A nanobody against a bacterial glutaredoxin

The target was a glutaredoxin from Gammaproteobacteria, one of a family of small thiol redox proteins. The binder was a 126-residue nanobody, numbered here sequentially along its chain.

Target sequence: MMALYHFETCPYCHKVRHFLGQHALAIELRDTANDVTAKSELIAGGGRHRVPCLRIQKPDDTVEWLFESDDIIAYLKAWLSAH

Starting nanobody: EVQLQASGGGLVQAGGSLRLSCAASGRTSDILAMAWFRQAPGKEREFVTAIFLLTGSTSYTDSVKGRFTISRDNAKNTVYLEMNSLKPEDTAVYYCATLKQYSADGIYDADDVKYWGQGTQVTVSS

Here is the predicted structure of the unmutated complex.
Amino acid sequence: MMALYHFETCPYCHKVRHFLGQHALAIELRDTANDVTAKSELIAGGGRHRVPCLRIQKPDDTVEWLFESDDIIAYLKAWLSAH
Amino acid sequence: EVQLQASGGGLVQAGGSLRLSCAASGRTSDILAMAWFRQAPGKEREFVTAIFLLTGSTSYTDSVKGRFTISRDNAKNTVYLEMNSLKPEDTAVYYCATLKQYSADGIYDADDVKYWGQGTQVTVSS
């Protein structure tokens, strides 16, 4: 299960959202600018308020917080190839 | 790959001014934001200012607000740092950098940097 922690006006976030739209990926979006819970989750789990960040809940219930738009897009490309 | 060439450093009296330049080359279409960092002797590299190239949006560390101005010339893939009212505390090696992520408070650290330039020395005498 995946969720993207993002900011509407962030250019790096726009790059990831554009990729999601191109591939019709229905990933939950968590707005860290307007949603205090989303902001708190990102800081607590990811360690800092940096966007974009992809939260990845793996089958063994471990959670990865993946930062950097290019790394996120690379992960999503690999995920698409495997699924 | 991106290469960053910083220039414009030098020796100046307190209260004086300098203008730094940073020219980017290589895969410059991948650059969304550029920044200046500085490193004083015996200290860690610290954030000074950033600019987002498409929008012109800027941010500054508190100690330089009102004295330093970052600007861009997108046609030349170059950013500038105008430094006015210089203080001895501003003495440092100044590094140009590109950023790879967005900070909501506009303050960045070395973990946010994708490419570093060579430093240029700024020395402010009392």

The target's site combined loop residues F7, C10, A33, R48 to V51 and E68 with helical P11, Y12 and D70, and F67 on a strand. All structures and outcomes came from prediction and may not reflect real binding. Each mutant was compared with the template, the best design up to that point.

The first mutant combined F52->Y in CDR2 with Y102->H and D111->E in CDR3. Predicted binding improved, and it became the template. Y52 still lay against the target's P11 and Y12, and E111 kept the salt bridge to target R48. The smaller H102 gave up target P11 but retained F7, C10 and a backbone hydrogen bond with V51. The binder's A104 also gained a backbone bond with target H49. No single mutation could be credited.

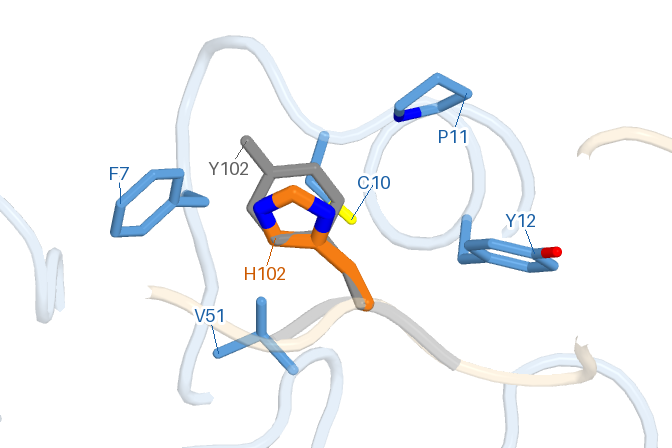
Y102->H near target F7, C10, P11 and V51, with the old side chain gray, the new one orange and the target blue. Dashes in these pictures mark polar contacts in a single prediction; the text counts only contacts that most of the models share.

With L32->G in CDR1 and K100->L in CDR3, the binder was expected to bind far worse. No reliable complex emerged. L32 had covered the target's P11 and Y12, and K100 had paired with its E68, so losing either the hydrophobic cover or the charge could have mattered.

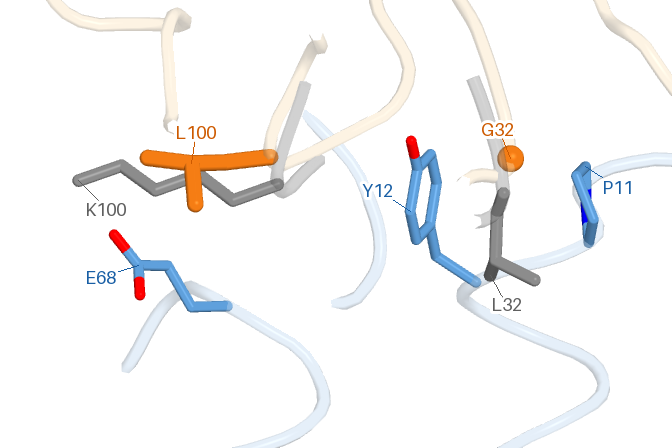
K100->L and L32->G with target P11, Y12 and E68.

H102->L plausibly weakened binding a great deal in the model. Leucine kept histidine's contacts with target F7, C10 and V51, but the binder's Y52 lost P11 and Y12. A branched side chain may have seated the binder differently than a flat ring did.

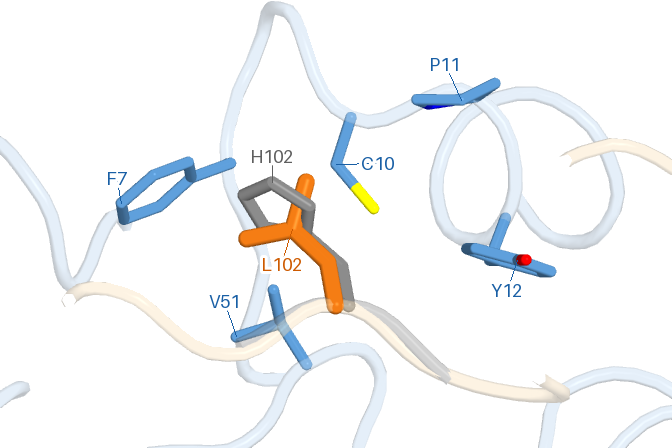
H102->L among target F7, C10, P11, Y12 and V51.

For Q101->T with D109->E in CDR3, the computed verdict was much worse. Threonine stayed against target R50 and added a hydrogen bond to the V51 backbone. However, E109 lost the salt bridge to target R48 and only grazed R50, while the binder's A104 lost its backbone bond with H49. Keeping a charge did not guarantee keeping its partner.

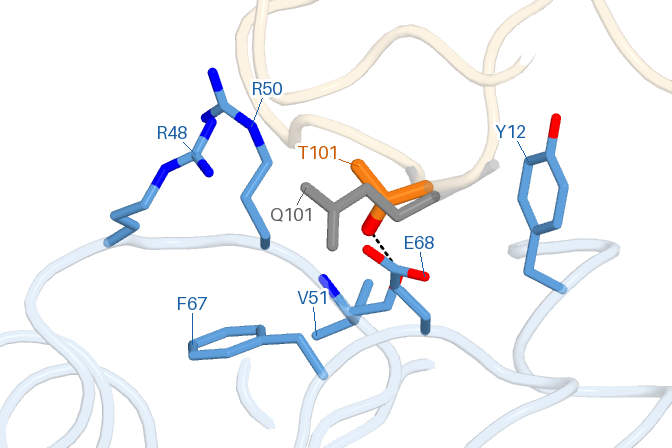
Q101->T beside target R48, R50, V51 and F67.

With A104->Y in CDR3, the binder was predicted to bind better, and this mutant became the template. Tyrosine preserved alanine's contacts with target F7 and H49, including the backbone bond, and also reached A33. The ring probably covered surface that a methyl group had left exposed.

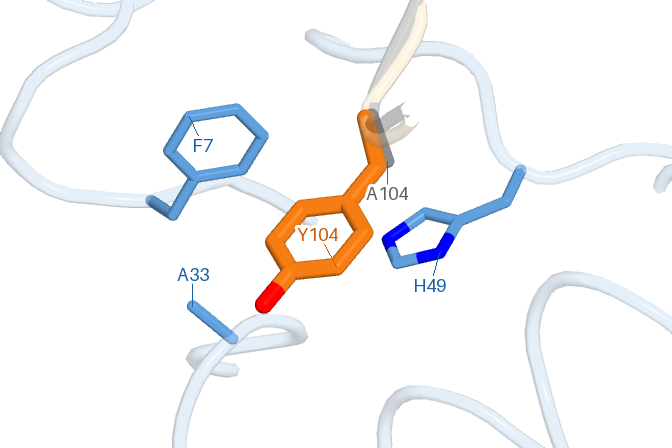
A104->Y with target F7, A33 and H49.

Restoring two starting residues, H102->Y and Y104->A, sharply reduced modelled binding. Y102 regained target P11, but A104 touched only F7, losing A33 and H49. The extra contact at 102 apparently did not compensate.

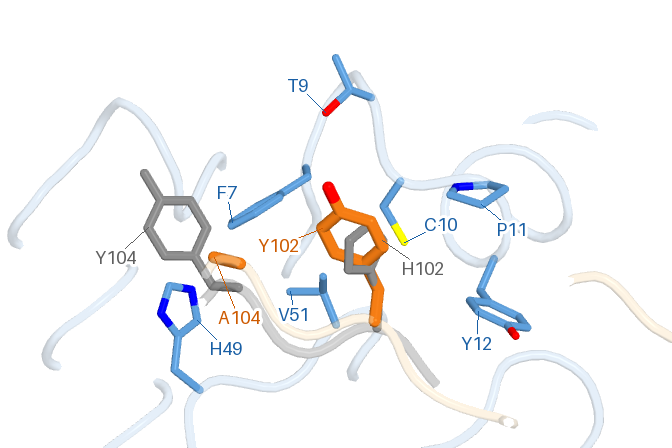
H102->Y and Y104->A near target F7, C10, P11, H49 and V51.

The prediction for Q101->M, H102->L and Y104->N together was much poorer binding. The model could not place this binder with confidence. The residues facing target R50, C10 and F7 had all changed, though leucine at 102 had already been costly alone.

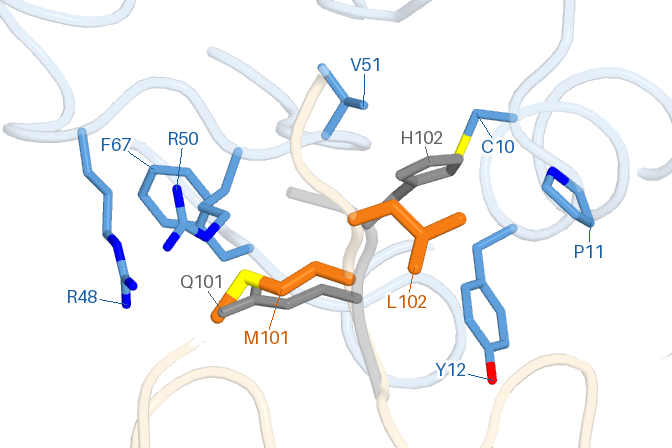
H102->L and Q101->M near target C10, P11, R50 and V51.

With L54->E and T55->S in CDR2, the binder was expected to bind better, and both mutations joined the template. Neither position touched the target consistently before or after, so the contacts did not explain the gain. Elsewhere, the new template no longer showed the Y104 backbone bond to target H49 or the H102 packing against V51.

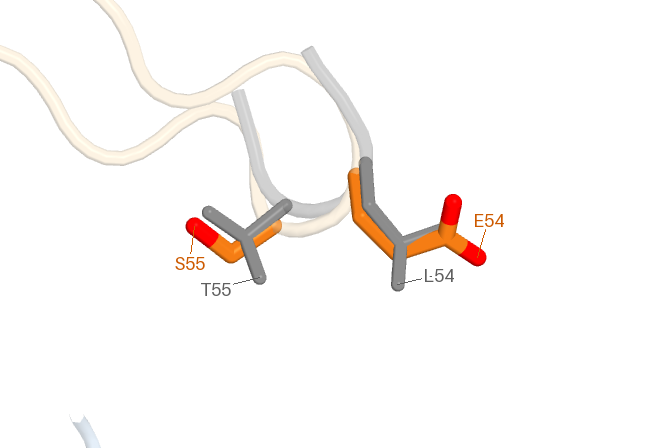
L54->E and T55->S, with no target residue close enough to draw.

S103->K with Y104->W in CDR3 made predicted binding far weaker. Serine had hydrogen-bonded to target R50, whereas lysine brought a positive charge beside it, probably causing repulsion. Tryptophan made a backbone bond with target H49 but lost F7 and A33. The binder's I107 also lost its backbone bond to R50, and D109 switched from R48 to R50.

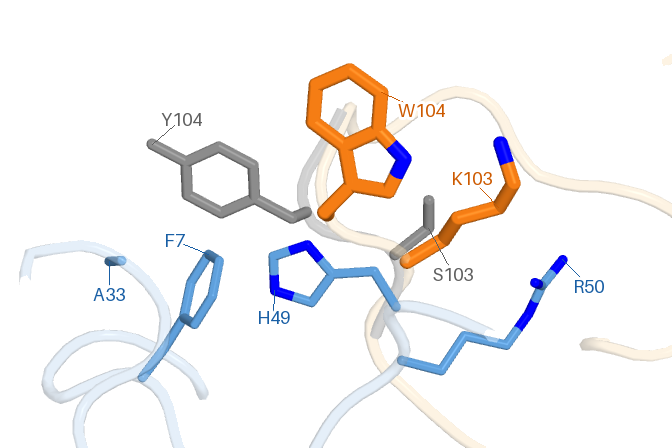
Y104->W and S103->K with target F7, A33, H49 and R50.

The computed outcome of D112->N in CDR3 was a large loss. No dependable binding mode was found. Aspartate had formed salt bridges with target R48 and R50. Because asparagine is nearly the same size but neutral, this mutation pointed strongly to a need for the charge.

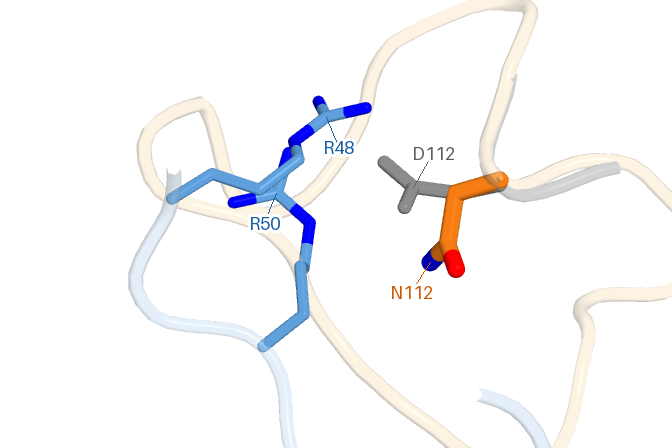
D112->N laid onto the template's pose, beside target R48 and R50.

When H102->Y and Y104->A were made on the current template, the binder was again predicted to bind far worse. Y102 added contact with target P11 and V51, while A104 kept H49 and lost F7 and A33. In both backgrounds, alanine covered only part of the patch that tyrosine had spanned.

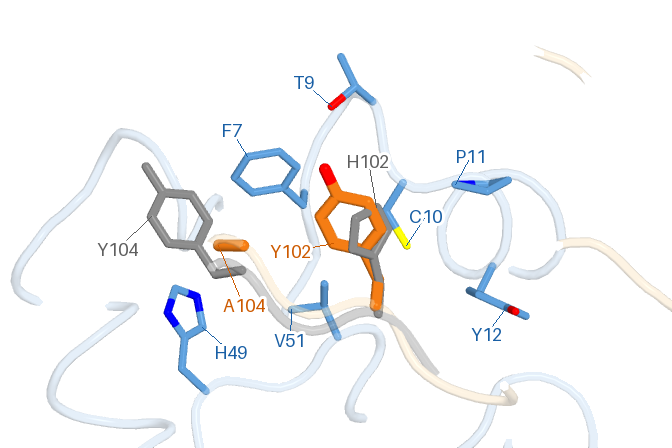
H102->Y and Y104->A near target F7, P11, H49 and V51.

Q101->L alone greatly weakened modelled binding. Leucine stayed against target R50 and reached F67, and the binder's D109 gained a salt bridge to R50, but its K100 lost the one to E68. A hydrophobic side chain may have disturbed this polar stretch, despite the added contacts.

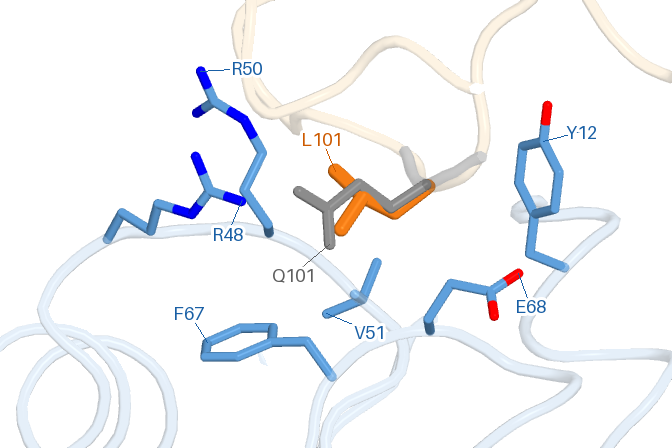
Q101->L near target R50, F67 and E68.

For Y52->R with L99->G in CDR3, the predicted verdict was much worse. The complex could not be modelled confidently. Y52 had rested on target P11 and Y12, and the L99 backbone had hydrogen-bonded to Y12. Arginine may have suited that ring-lined surface poorly, or glycine may have loosened the loop.

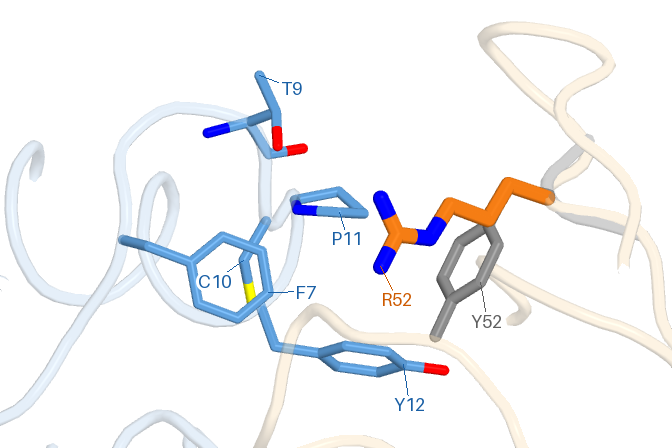
Y52->R laid onto the template's pose, near target P11 and Y12.

With K114->E in CDR3, the binder was expected to bind about equally well, and the template stayed unchanged. A salt bridge with target D70 became a close approach of like charges, while the binder's Y104 regained its backbone bond with H49. The salt bridge probably contributed little, as is common for pairs exposed to water.

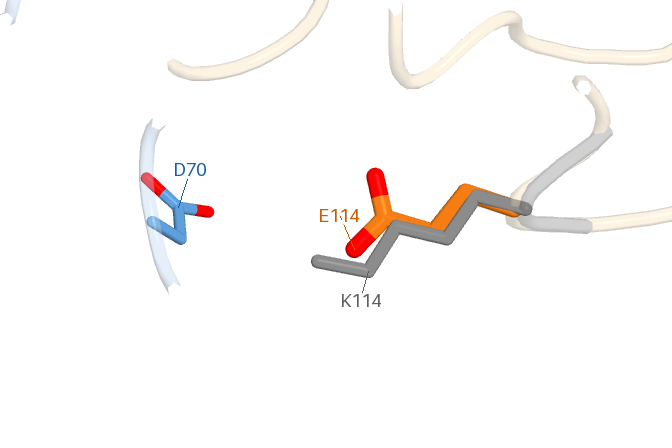
K114->E beside target D70.

L32->M, Y104->D and D109->G together markedly lowered predicted binding. Methionine kept target P11 and Y12 and added K15, but D104 retained only H49. The binder also lost the salt bridges from both 109 and E111 to target R48. Either the uncovered patch or the lost charge pairing could have been responsible.

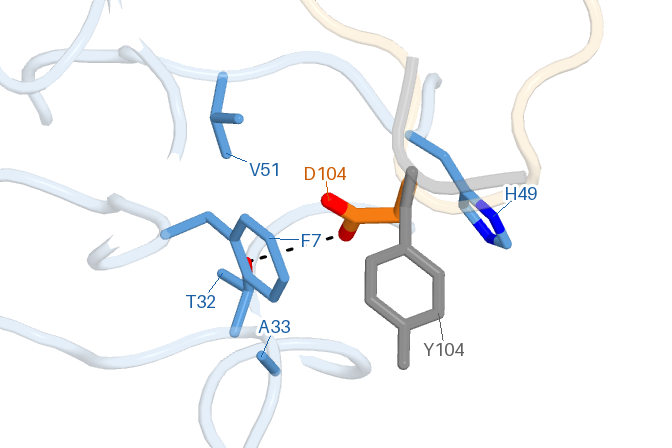
Y104->D near target F7, A33 and H49.

The computed result for Y104->N alone was far weaker binding. Asparagine touched target H49 but neither F7 nor A33, although the binder's H102 regained packing against V51. This isolated the value of tyrosine and suggested that spanning the patch mattered, something even the larger tryptophan had not done in its mutant.

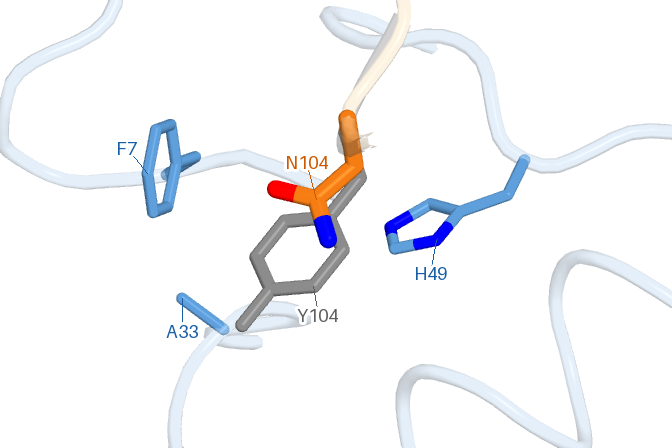
Y104->N with target F7, A33 and H49.

With S103->G and I107->S in CDR3, the binder was predicted to bind much worse. Glycine lost serine's hydrogen bond to target R50 and only brushed that loop. S107 kept the backbone bond to R50. The missing hydroxyl at 103 was a plausible cause, though isoleucine may also have supported the loop's shape.

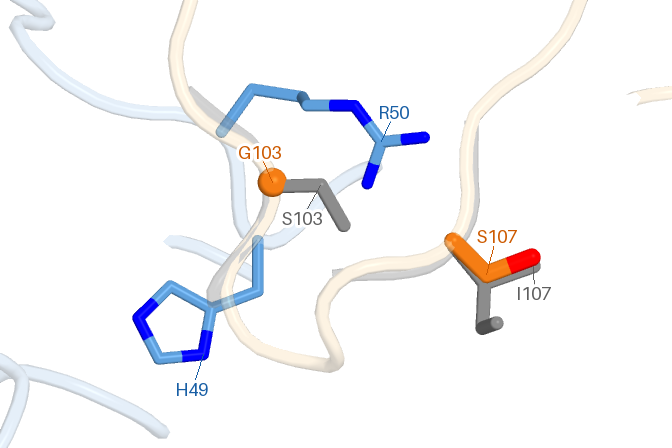
S103->G and I107->S near target H49 and R50.

Q101->R, H102->Y and D109->E together caused a steep drop in expected binding. The model settled on no trustworthy arrangement. Arginine at 101 could have repelled target R50, and the other mutations had each appeared in poorer mutants, so the cause remained unresolved.

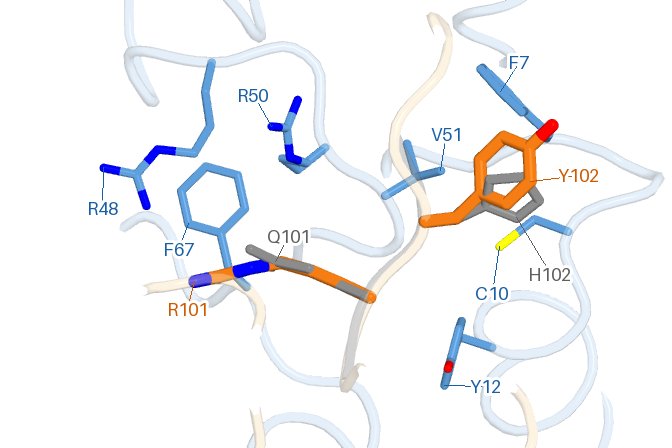
H102->Y and Q101->R near target F7, C10, R48 and R50.

The best design carried F52->Y, L54->E, T55->S, Y102->H, A104->Y and D111->E. It was predicted to bind far better than the starting nanobody, with a confidently modelled interface.

Final nanobody: EVQLQASGGGLVQAGGSLRLSCAASGRTSDILAMAWFRQAPGKEREFVTAIYLESGSTSYTDSVKGRFTISRDNAKNTVYLEMNSLKPEDTAVYYCATLKQHSYDGIYDAEDVKYWGQGTQVTVSS

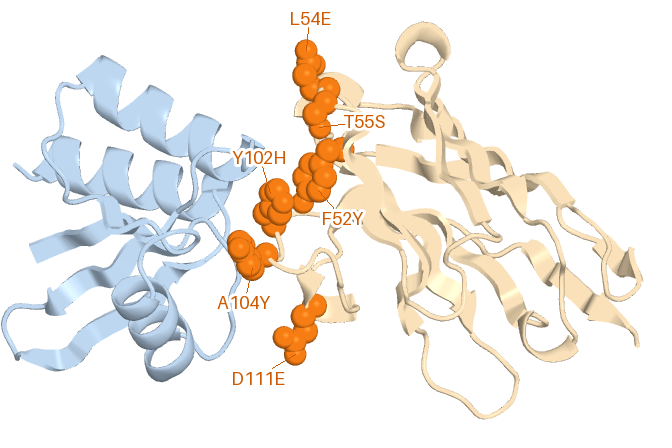
The final complex, with the target pale blue, the binder pale orange and side chains that differ from the start as orange spheres.

For this target, the predictions favored a CDR3 combining rings with acids. The binder did best with histidine at 102 against target F7 and C10, and tyrosine at 104 across F7, A33 and H49. Target R48 and R50 called for negative charge, most clearly the binder's D112, supported by D109 and E111, with polar Q101 and S103 beside R50. The binder's L32 and Y52 covered target P11 and Y12, and its K100 paired with E68, although these were never tested singly. Position 114 tolerated either charge, and the benefit of E54 with S55 remained unexplained.

The predictions argued against leucine at binder positions 101 or 102, a small side chain at 104 and a neutral one at 112. Less directly, they disfavored changing D109 or placing positive charge near target R50.